# Mutating a minibinder against Sphingomonas TonB

The target was the energy transducer TonB from Sphingomonas.

Target sequence: PAPPAPPAPPAPPAPPTVSKAAGLRGNPGQYFGPDAYPPSAQREGAEGRVSAKLSIGTDGRVTDCSILSSSGNRALDDATCRISKARVRFTPAQDAAGNPIASSYTLNIRWQLPQE

Starting minibinder: DTPLERARRLRRRFARELRRFRRAIPRDARRARRALRRLRRIVNRAFDAFQAALAAGEPGDADLQAEIFSQFIHLDWFLERLRQ

A model of the two together, with the target as the first chain:
């Protein structure tokens, strides 16, 4: 008969329980104001809504960005992630003890050119 | 009401007040600036209420978030134009 299998390794630790969700620092105009509109999208009159999942590190910086729903324009989608990773800052999520933890935030931006 | 309900109410108030402002922009620069500061306060409150809803674990509302963020951005575009 085959020797008994070794015990299974312990399960990996569960992710920390989020007690306080991450909060966006500042406001959307600070990051996505008039100078943020990609020039190519502005020239062609492109508009649209982007939904992006942001990964937020323990220092409140955006460590990763993936598009959940495209605006229909690659420049607008790329700008959303570029600005989020480069400029957007968060108060990080916290566990019950108040320790900062990694988390995610779903960002919804409507890129819209000003009318009149 | 919940923070999310408050955010929805404040978003609607901002939209209404902005339409009113756009229809009758004050000629006096001081009055125009005061009106725009009031509009900024309303959208700030809507934003804070939405962020409080997320902090409290309420389900997010993607359409509401996109609209509040767009109102912030459009107000800044309008204010930039007024400075010129």

Every structure here, and every gain, loss or neutral result, was computed rather than measured.

## Round 1: Arg45→Ser and Phe47→Leu

In the binder's second helix, Phe47 rested against target Leu24 and Pro28, while Arg45 made no lasting contact. What the pair produced was essentially unaltered predicted binding, and neither mutation was kept. Ser45 stayed clear of TonB, and Leu47 only grazed target Gly26 and Pro28, suggesting that the phenylalanine's contacts had contributed modestly.

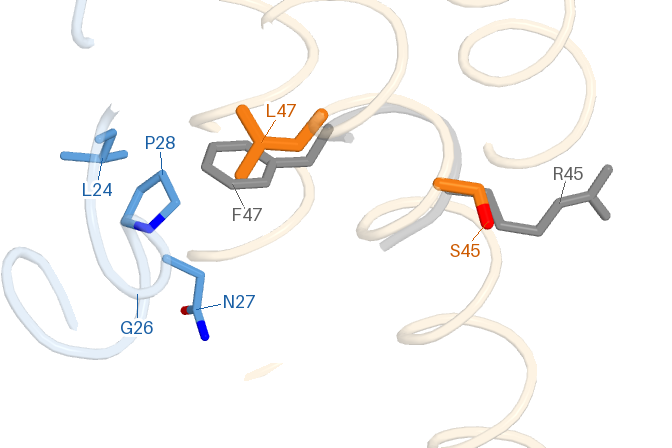
Phe47→Leu and Arg45→Ser with target Leu24, Gly26, Asn27 and Pro28; in close-ups, old side chains are gray, new ones orange and target residues blue. In every panel, a dashed line is a polar contact in that particular model; some don't hold up in repeat predictions, and the text doesn't count them.

## Round 2: Ala66→Arg and Ile73→Arg

In the binder's third helix, Ala66 lay against target Arg49 and Asn108, and Ile73 against target Pro28 and Phe32. The computed binding call was a large loss, and both mutations were dropped. The variant could not be placed reliably on TonB. Charge repulsion at 66 or burial of a charge at 73 could have been responsible.

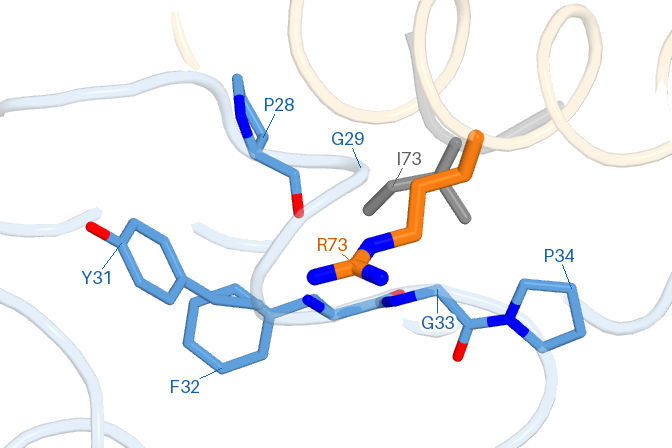
Ile73→Arg, laid onto the earlier design's pose, with target Pro28 and its neighbors through Pro34.

## Round 3: Leu54→Ala

Binder Leu54, in the second helix, leaned on target Tyr105. The predicted outcome was no real change, so leucine stayed. Alanine lost that contact, while binder Asp76 met target Gly29. The leucine's contact was probably dispensable.

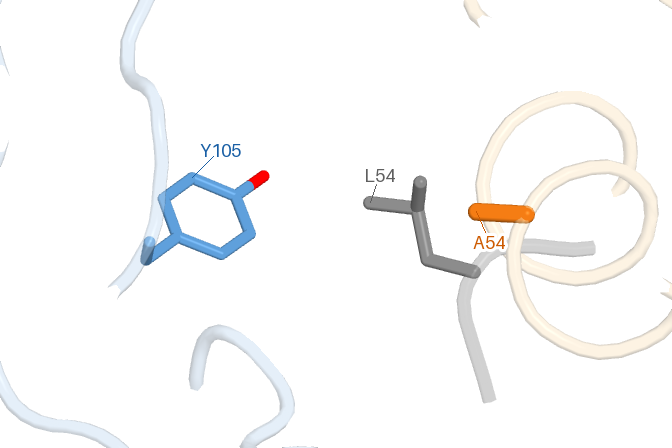
Leu54→Ala beside target Tyr105.

## Round 4: Ile25→Lys and Phe47→Trp

Binder Ile25 sat in a loop without touching TonB, and Phe47 lay against target Leu24 and Pro28. Together the mutations produced much tighter predicted binding, and this became the best design so far.

Trp47 kept those contacts, reached target Asn27 and hydrogen-bonded to the backbone of target Gly26. Binder Arg22 also engaged target Gln115, though some third-helix contacts lapsed. Tryptophan offers a broad ring and an NH donor, which plausibly suited this exposed backbone. Lys25 remained off the interface, but the mutations were never separated, so neither could claim the credit.

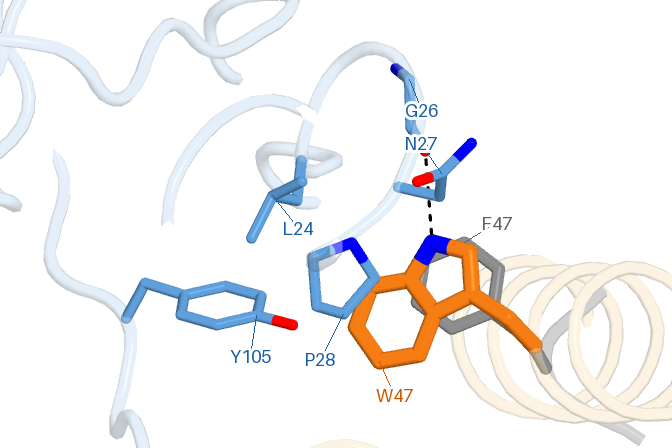
Phe47→Trp with target Leu24, Gly26, Asn27, Pro28 and Tyr105.

## Round 5: His74→Gln

Binder His74, in the third helix, touched target Gln112 and Pro114 and hydrogen-bonded to the former's backbone. The computed call was a gain, and Gln74 joined the best design so far. It hydrogen-bonded to target Gln112, while binder Ile73 reached target Tyr37. A flexible amide, able both to donate and to accept hydrogen bonds, may have fitted this loop more easily than a ring.

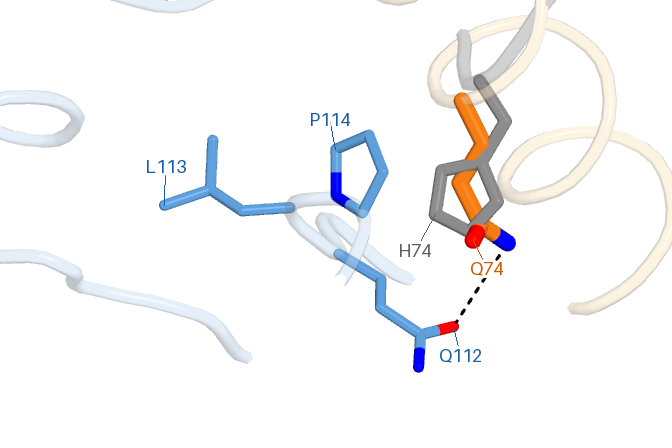
His74→Gln with target Gln112, Leu113 and Pro114.

## Round 6: Ala66→Leu and Phe78→Tyr

Binder Ala66 now nestled against target Arg49 and the strand from Asn108 to Arg110, with a backbone hydrogen bond to Arg110. Binder Phe78 touched target Pro114. The modelled outcome was a large loss, and the pair was discarded.

Leu66 kept the same neighbors but not the hydrogen bond, Tyr78 lost contact, and binder Arg22 let go of target Gln115. Crowding at 66 would fit both this round and round 2, although each included another mutation.

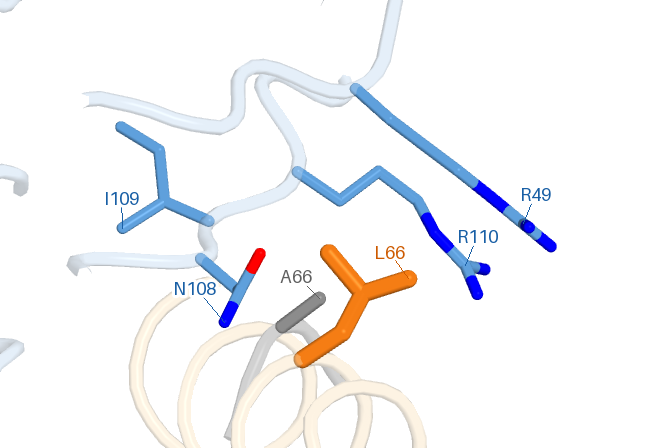
Ala66→Leu with target Arg49, Asn108, Ile109 and Arg110.

## Round 7: Gln51→Ala and Phe78→Asn

Binder Gln51, in the second helix, hydrogen-bonded to the backbone of target Leu24, and Phe78 touched target Pro114. The mutations left predicted binding about the same and were not kept. Neither replacement held a contact, so both original interactions looked expendable. That pointed more suspicion at Leu66 in round 6.

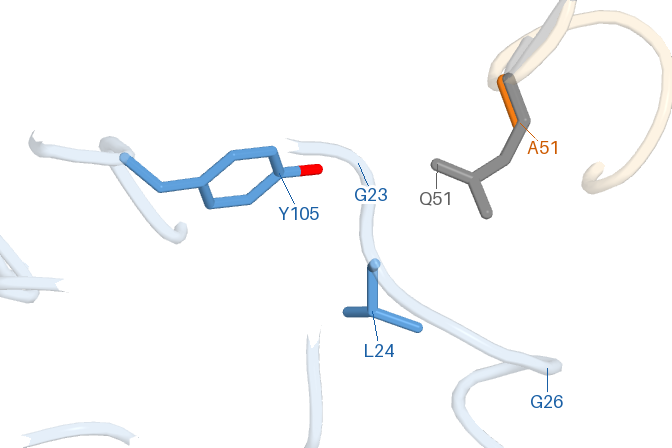
Gln51→Ala with target Gly23, Leu24, Gly26 and Tyr105.

## Round 8: Glu67→Ile

Binder Glu67, in the third helix, formed a salt bridge with target Arg110. The computed call was no appreciable change, and glutamate remained. Isoleucine merely brushed the arginine, and binder Ser70 lost its hydrogen bond to target Gln112. Salt bridges often gain little over leaving both charges in water, which may have applied here.

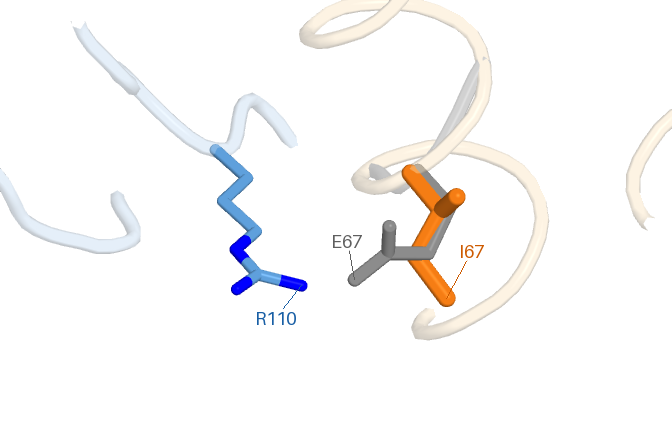
Glu67→Ile beside target Arg110.

## Round 9: Ala29→Arg

Binder Ala29, in the second helix, had no lasting contact with TonB. The predicted outcome was neutral, and the mutation was set aside. Arginine found no partner either, presumably because the position was too distant.

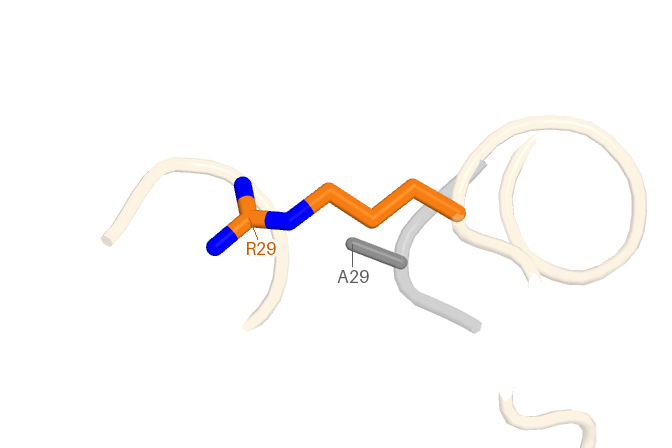
Ala29→Arg, with no target residue close enough to draw.

## Round 10: Asp76→Gly

Binder Asp76, in the third helix, pressed against target Gly33. What the mutation produced was tighter predicted binding, giving a new best design so far.

Gly76 only skimmed target Pro34, but binder Gln74 gained hydrogen bonds to the backbone of target Gln112 and Leu113, and binder Leu54 regained target Tyr105. Some other contacts faded, including the backbone bond from binder Ala66. Removing a carboxylate with no charged partner may have spared the cost of stripping away its water, or simply made room.

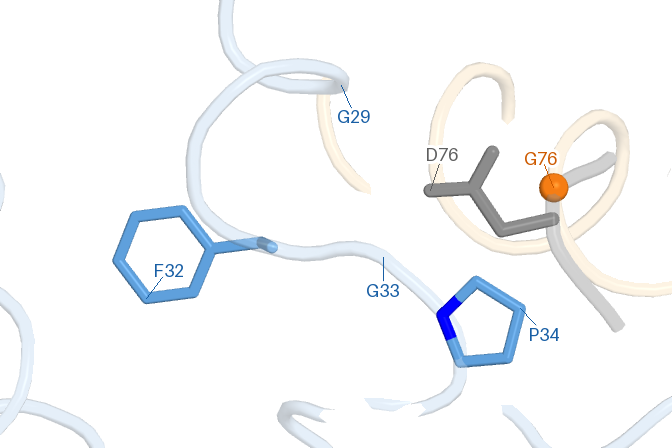
Asp76→Gly with target Gly29, Phe32, Gly33 and Pro34.

## Round 11: Phe69→Trp

Binder Phe69, in the third helix, occupied a hydrophobic patch formed by target Pro28, Phe32, Leu107 and Ile109. The computed binding call was a loss, so phenylalanine stayed. Tryptophan kept all those partners and added target Leu24. The contacts alone did not explain the loss, but the larger ring may have fitted poorly.

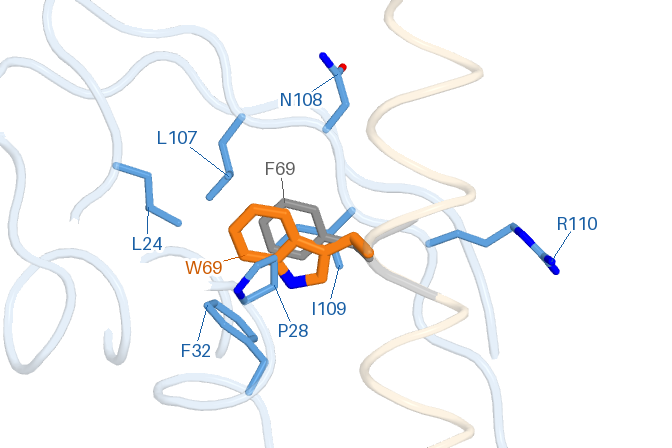
Phe69→Trp with target Leu24, Pro28, Phe32 and Leu107 through Arg110.

## Round 12: Gln51→Ala

Binder Gln51, mutated alone this time, touched target Leu24 and hydrogen-bonded to its backbone. The modelled outcome was little change, and glutamine was retained. Alanine made no contact. Binder Gln74 lost its bonds to the target backbone, while binder Ala66 gained backbone bonds to target Asn108 and Arg110. As in round 7, Gln51 appeared nonessential.

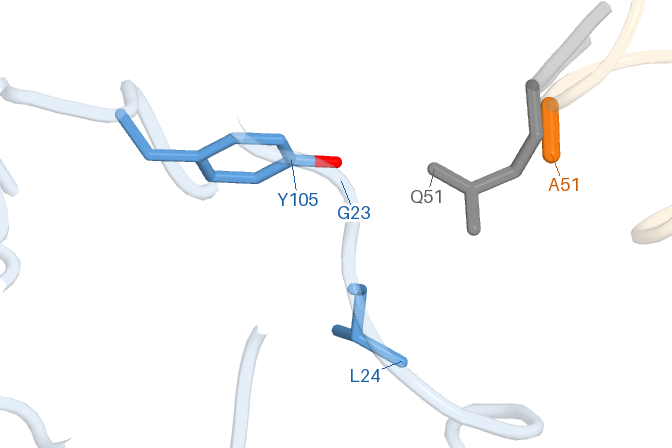
Gln51→Ala with target Gly23, Leu24 and Tyr105.

## Round 13: Phe69→Met

Binder Phe69 again started against target Pro28, Phe32, Leu107 and Ile109. Methionine produced much the same predicted binding and was not adopted. It reached the same residues, suggesting that the patch needed a hydrophobic side chain of suitable size, aromatic or not.

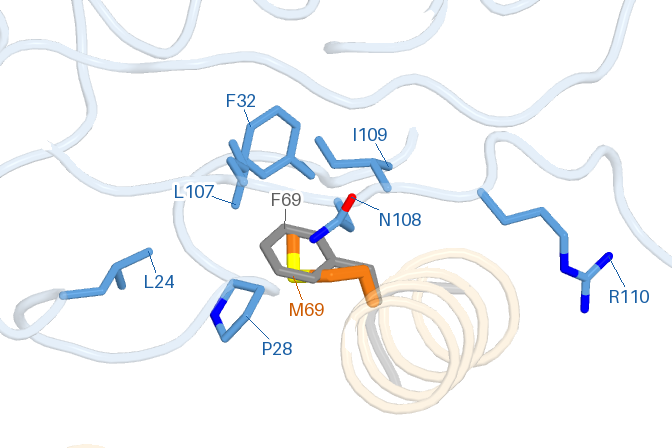
Phe69→Met with target Leu24, Pro28, Phe32 and Leu107 through Arg110.

## Round 14: Phe72→Met

Binder Phe72, in the third helix, covered target Asn27, Pro28 and Gly29. The computed call was a loss, and the mutation was rejected. Methionine held only Pro28. Binder Trp47 also lost target Asn27, although binder Asn44 hydrogen-bonded to it. A flat ring probably covered this surface better than a slender chain could.

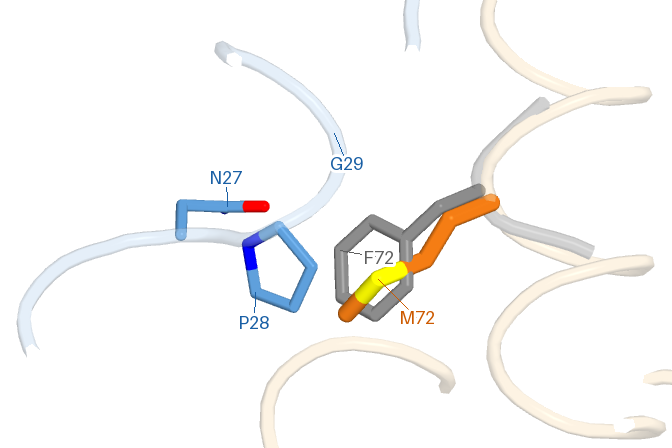
Phe72→Met with target Asn27, Pro28 and Gly29.

## Round 15: Leu54→Ile and Gly76→Ala

Binder Leu54 touched target Tyr105, and Gly76 lay just within reach of target Pro34. The predicted outcome was no clear change, so neither mutation was carried forward. Ile54 lost the tyrosine, Ala76 settled against target Gly33 and Pro34, and binder Gln74 lost its bonds to the target backbone. Position 76 seemed to tolerate a small, uncharged side chain.

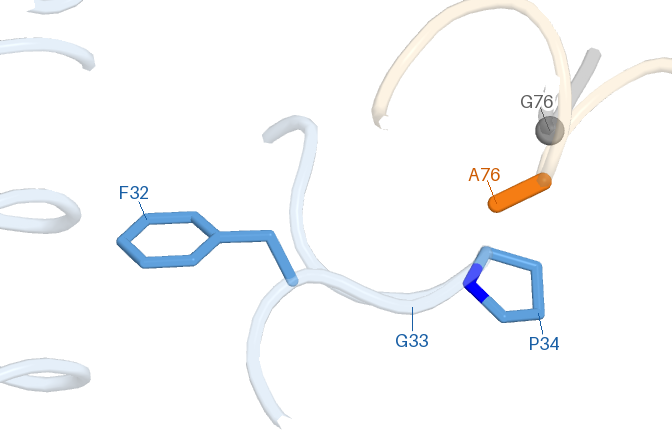
Gly76→Ala with target Phe32, Gly33 and Pro34.

## Round 16: Gln51→Asn

Binder Gln51 still lay against target Leu24, bonded to its backbone. Shortening it produced essentially unaltered predicted binding, and the best design so far stood. Asparagine hardly reached Leu24, and binder Leu54 slipped off target Tyr105, again implying that these contacts mattered little.

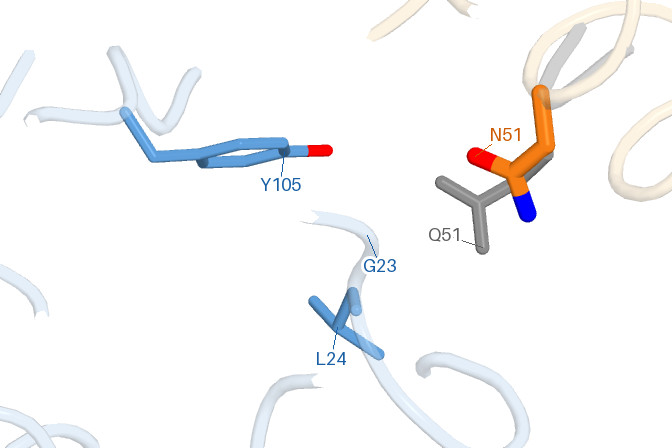
Gln51→Asn with target Gly23, Leu24 and Tyr105.

## Round 17: Gln51→Tyr

The same binder glutamine, beside target Leu24, was next replaced by an aromatic residue. The computed call was a loss, and tyrosine was dropped. It lay against target Gly23 instead. Binder Leu54 lost target Tyr105, and binder Gln65 lost hydrogen bonds to target Tyr105 and Asn108. Since smaller residues were tolerated, the ring's bulk probably disturbed its neighbors.

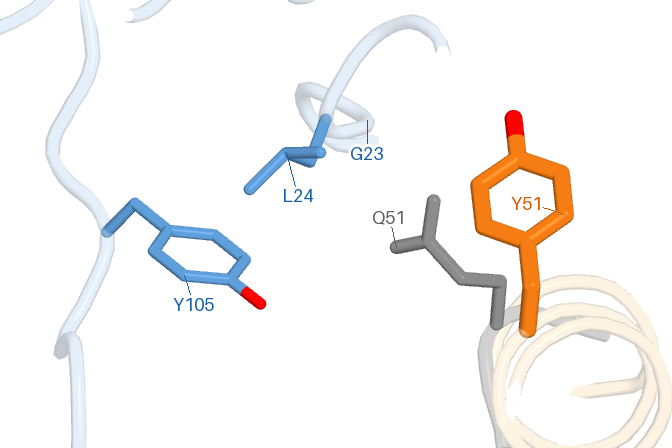
Gln51→Tyr with target Gly23, Leu24 and Tyr105.

## Round 18: Gln65→Arg

Binder Gln65, in the third helix, hydrogen-bonded to target Tyr105 and to both the side chain and backbone of target Asn108. The modelled outcome was a large loss, so glutamine stayed. Arginine bonded only to the backbone of target Thr106, and binder Ala66 lost target Arg49. Longer, charged and unable to accept hydrogen bonds through its side chain, arginine likely could not reproduce the amide's network.

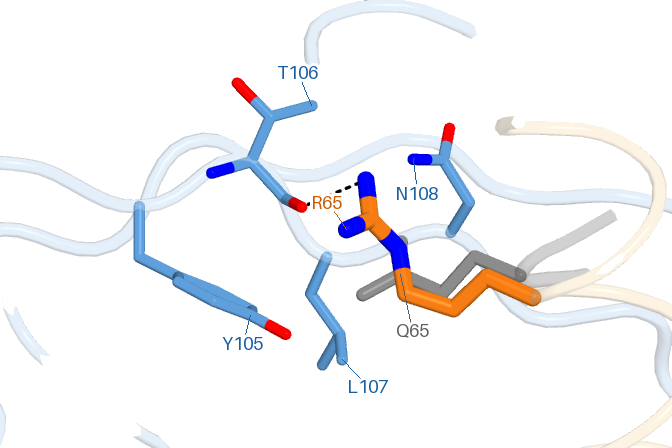
Gln65→Arg with target Tyr105, Thr106, Leu107 and Asn108.

## What the predictions favored

The best design overall came from round 10 and carried Ile25→Lys, Phe47→Trp, His74→Gln and Asp76→Gly. Its modelled interface was confident, and its predicted binding was far better than at the start.

Final minibinder: DTPLERARRLRRRFARELRRFRRAKPRDARRARRALRRLRRIVNRAWDAFQAALAAGEPGDADLQAEIFSQFIQLGWFLERLRQ

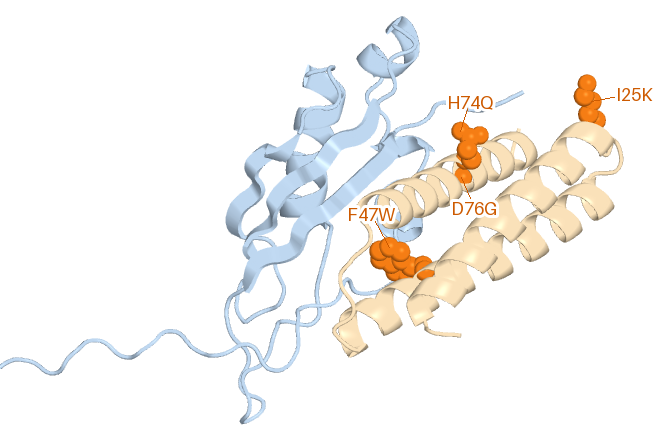
The final complex, with TonB pale blue, the binder pale orange and side chains that differ from the start as orange spheres.

The predictions favored hydrophobic binder residues around target Pro28: tryptophan at 47 (tested alongside Lys25), phenylalanine at 72, and phenylalanine or methionine at 69. They favored glutamine at binder 65, facing target Tyr105 and Asn108, and at 74, facing the target loop from Gln112 to Gln115. Binder 76 did best small and uncharged, and 66 probably needed to stay small. Binder Trp77, spanning target Pro34, Tyr37 and Pro114, and the salt bridge from binder Asp63 to target Arg49 also formed part of the interface but were never varied.

Binder positions 54 and 67 tolerated the replacements tried, as did 51 when bulk was not added. The predictions argued against tyrosine at 51, arginine at 65, tryptophan at 69, methionine at 72 and aspartate at 76 and, less certainly, against bulk at 66 or charge at 73.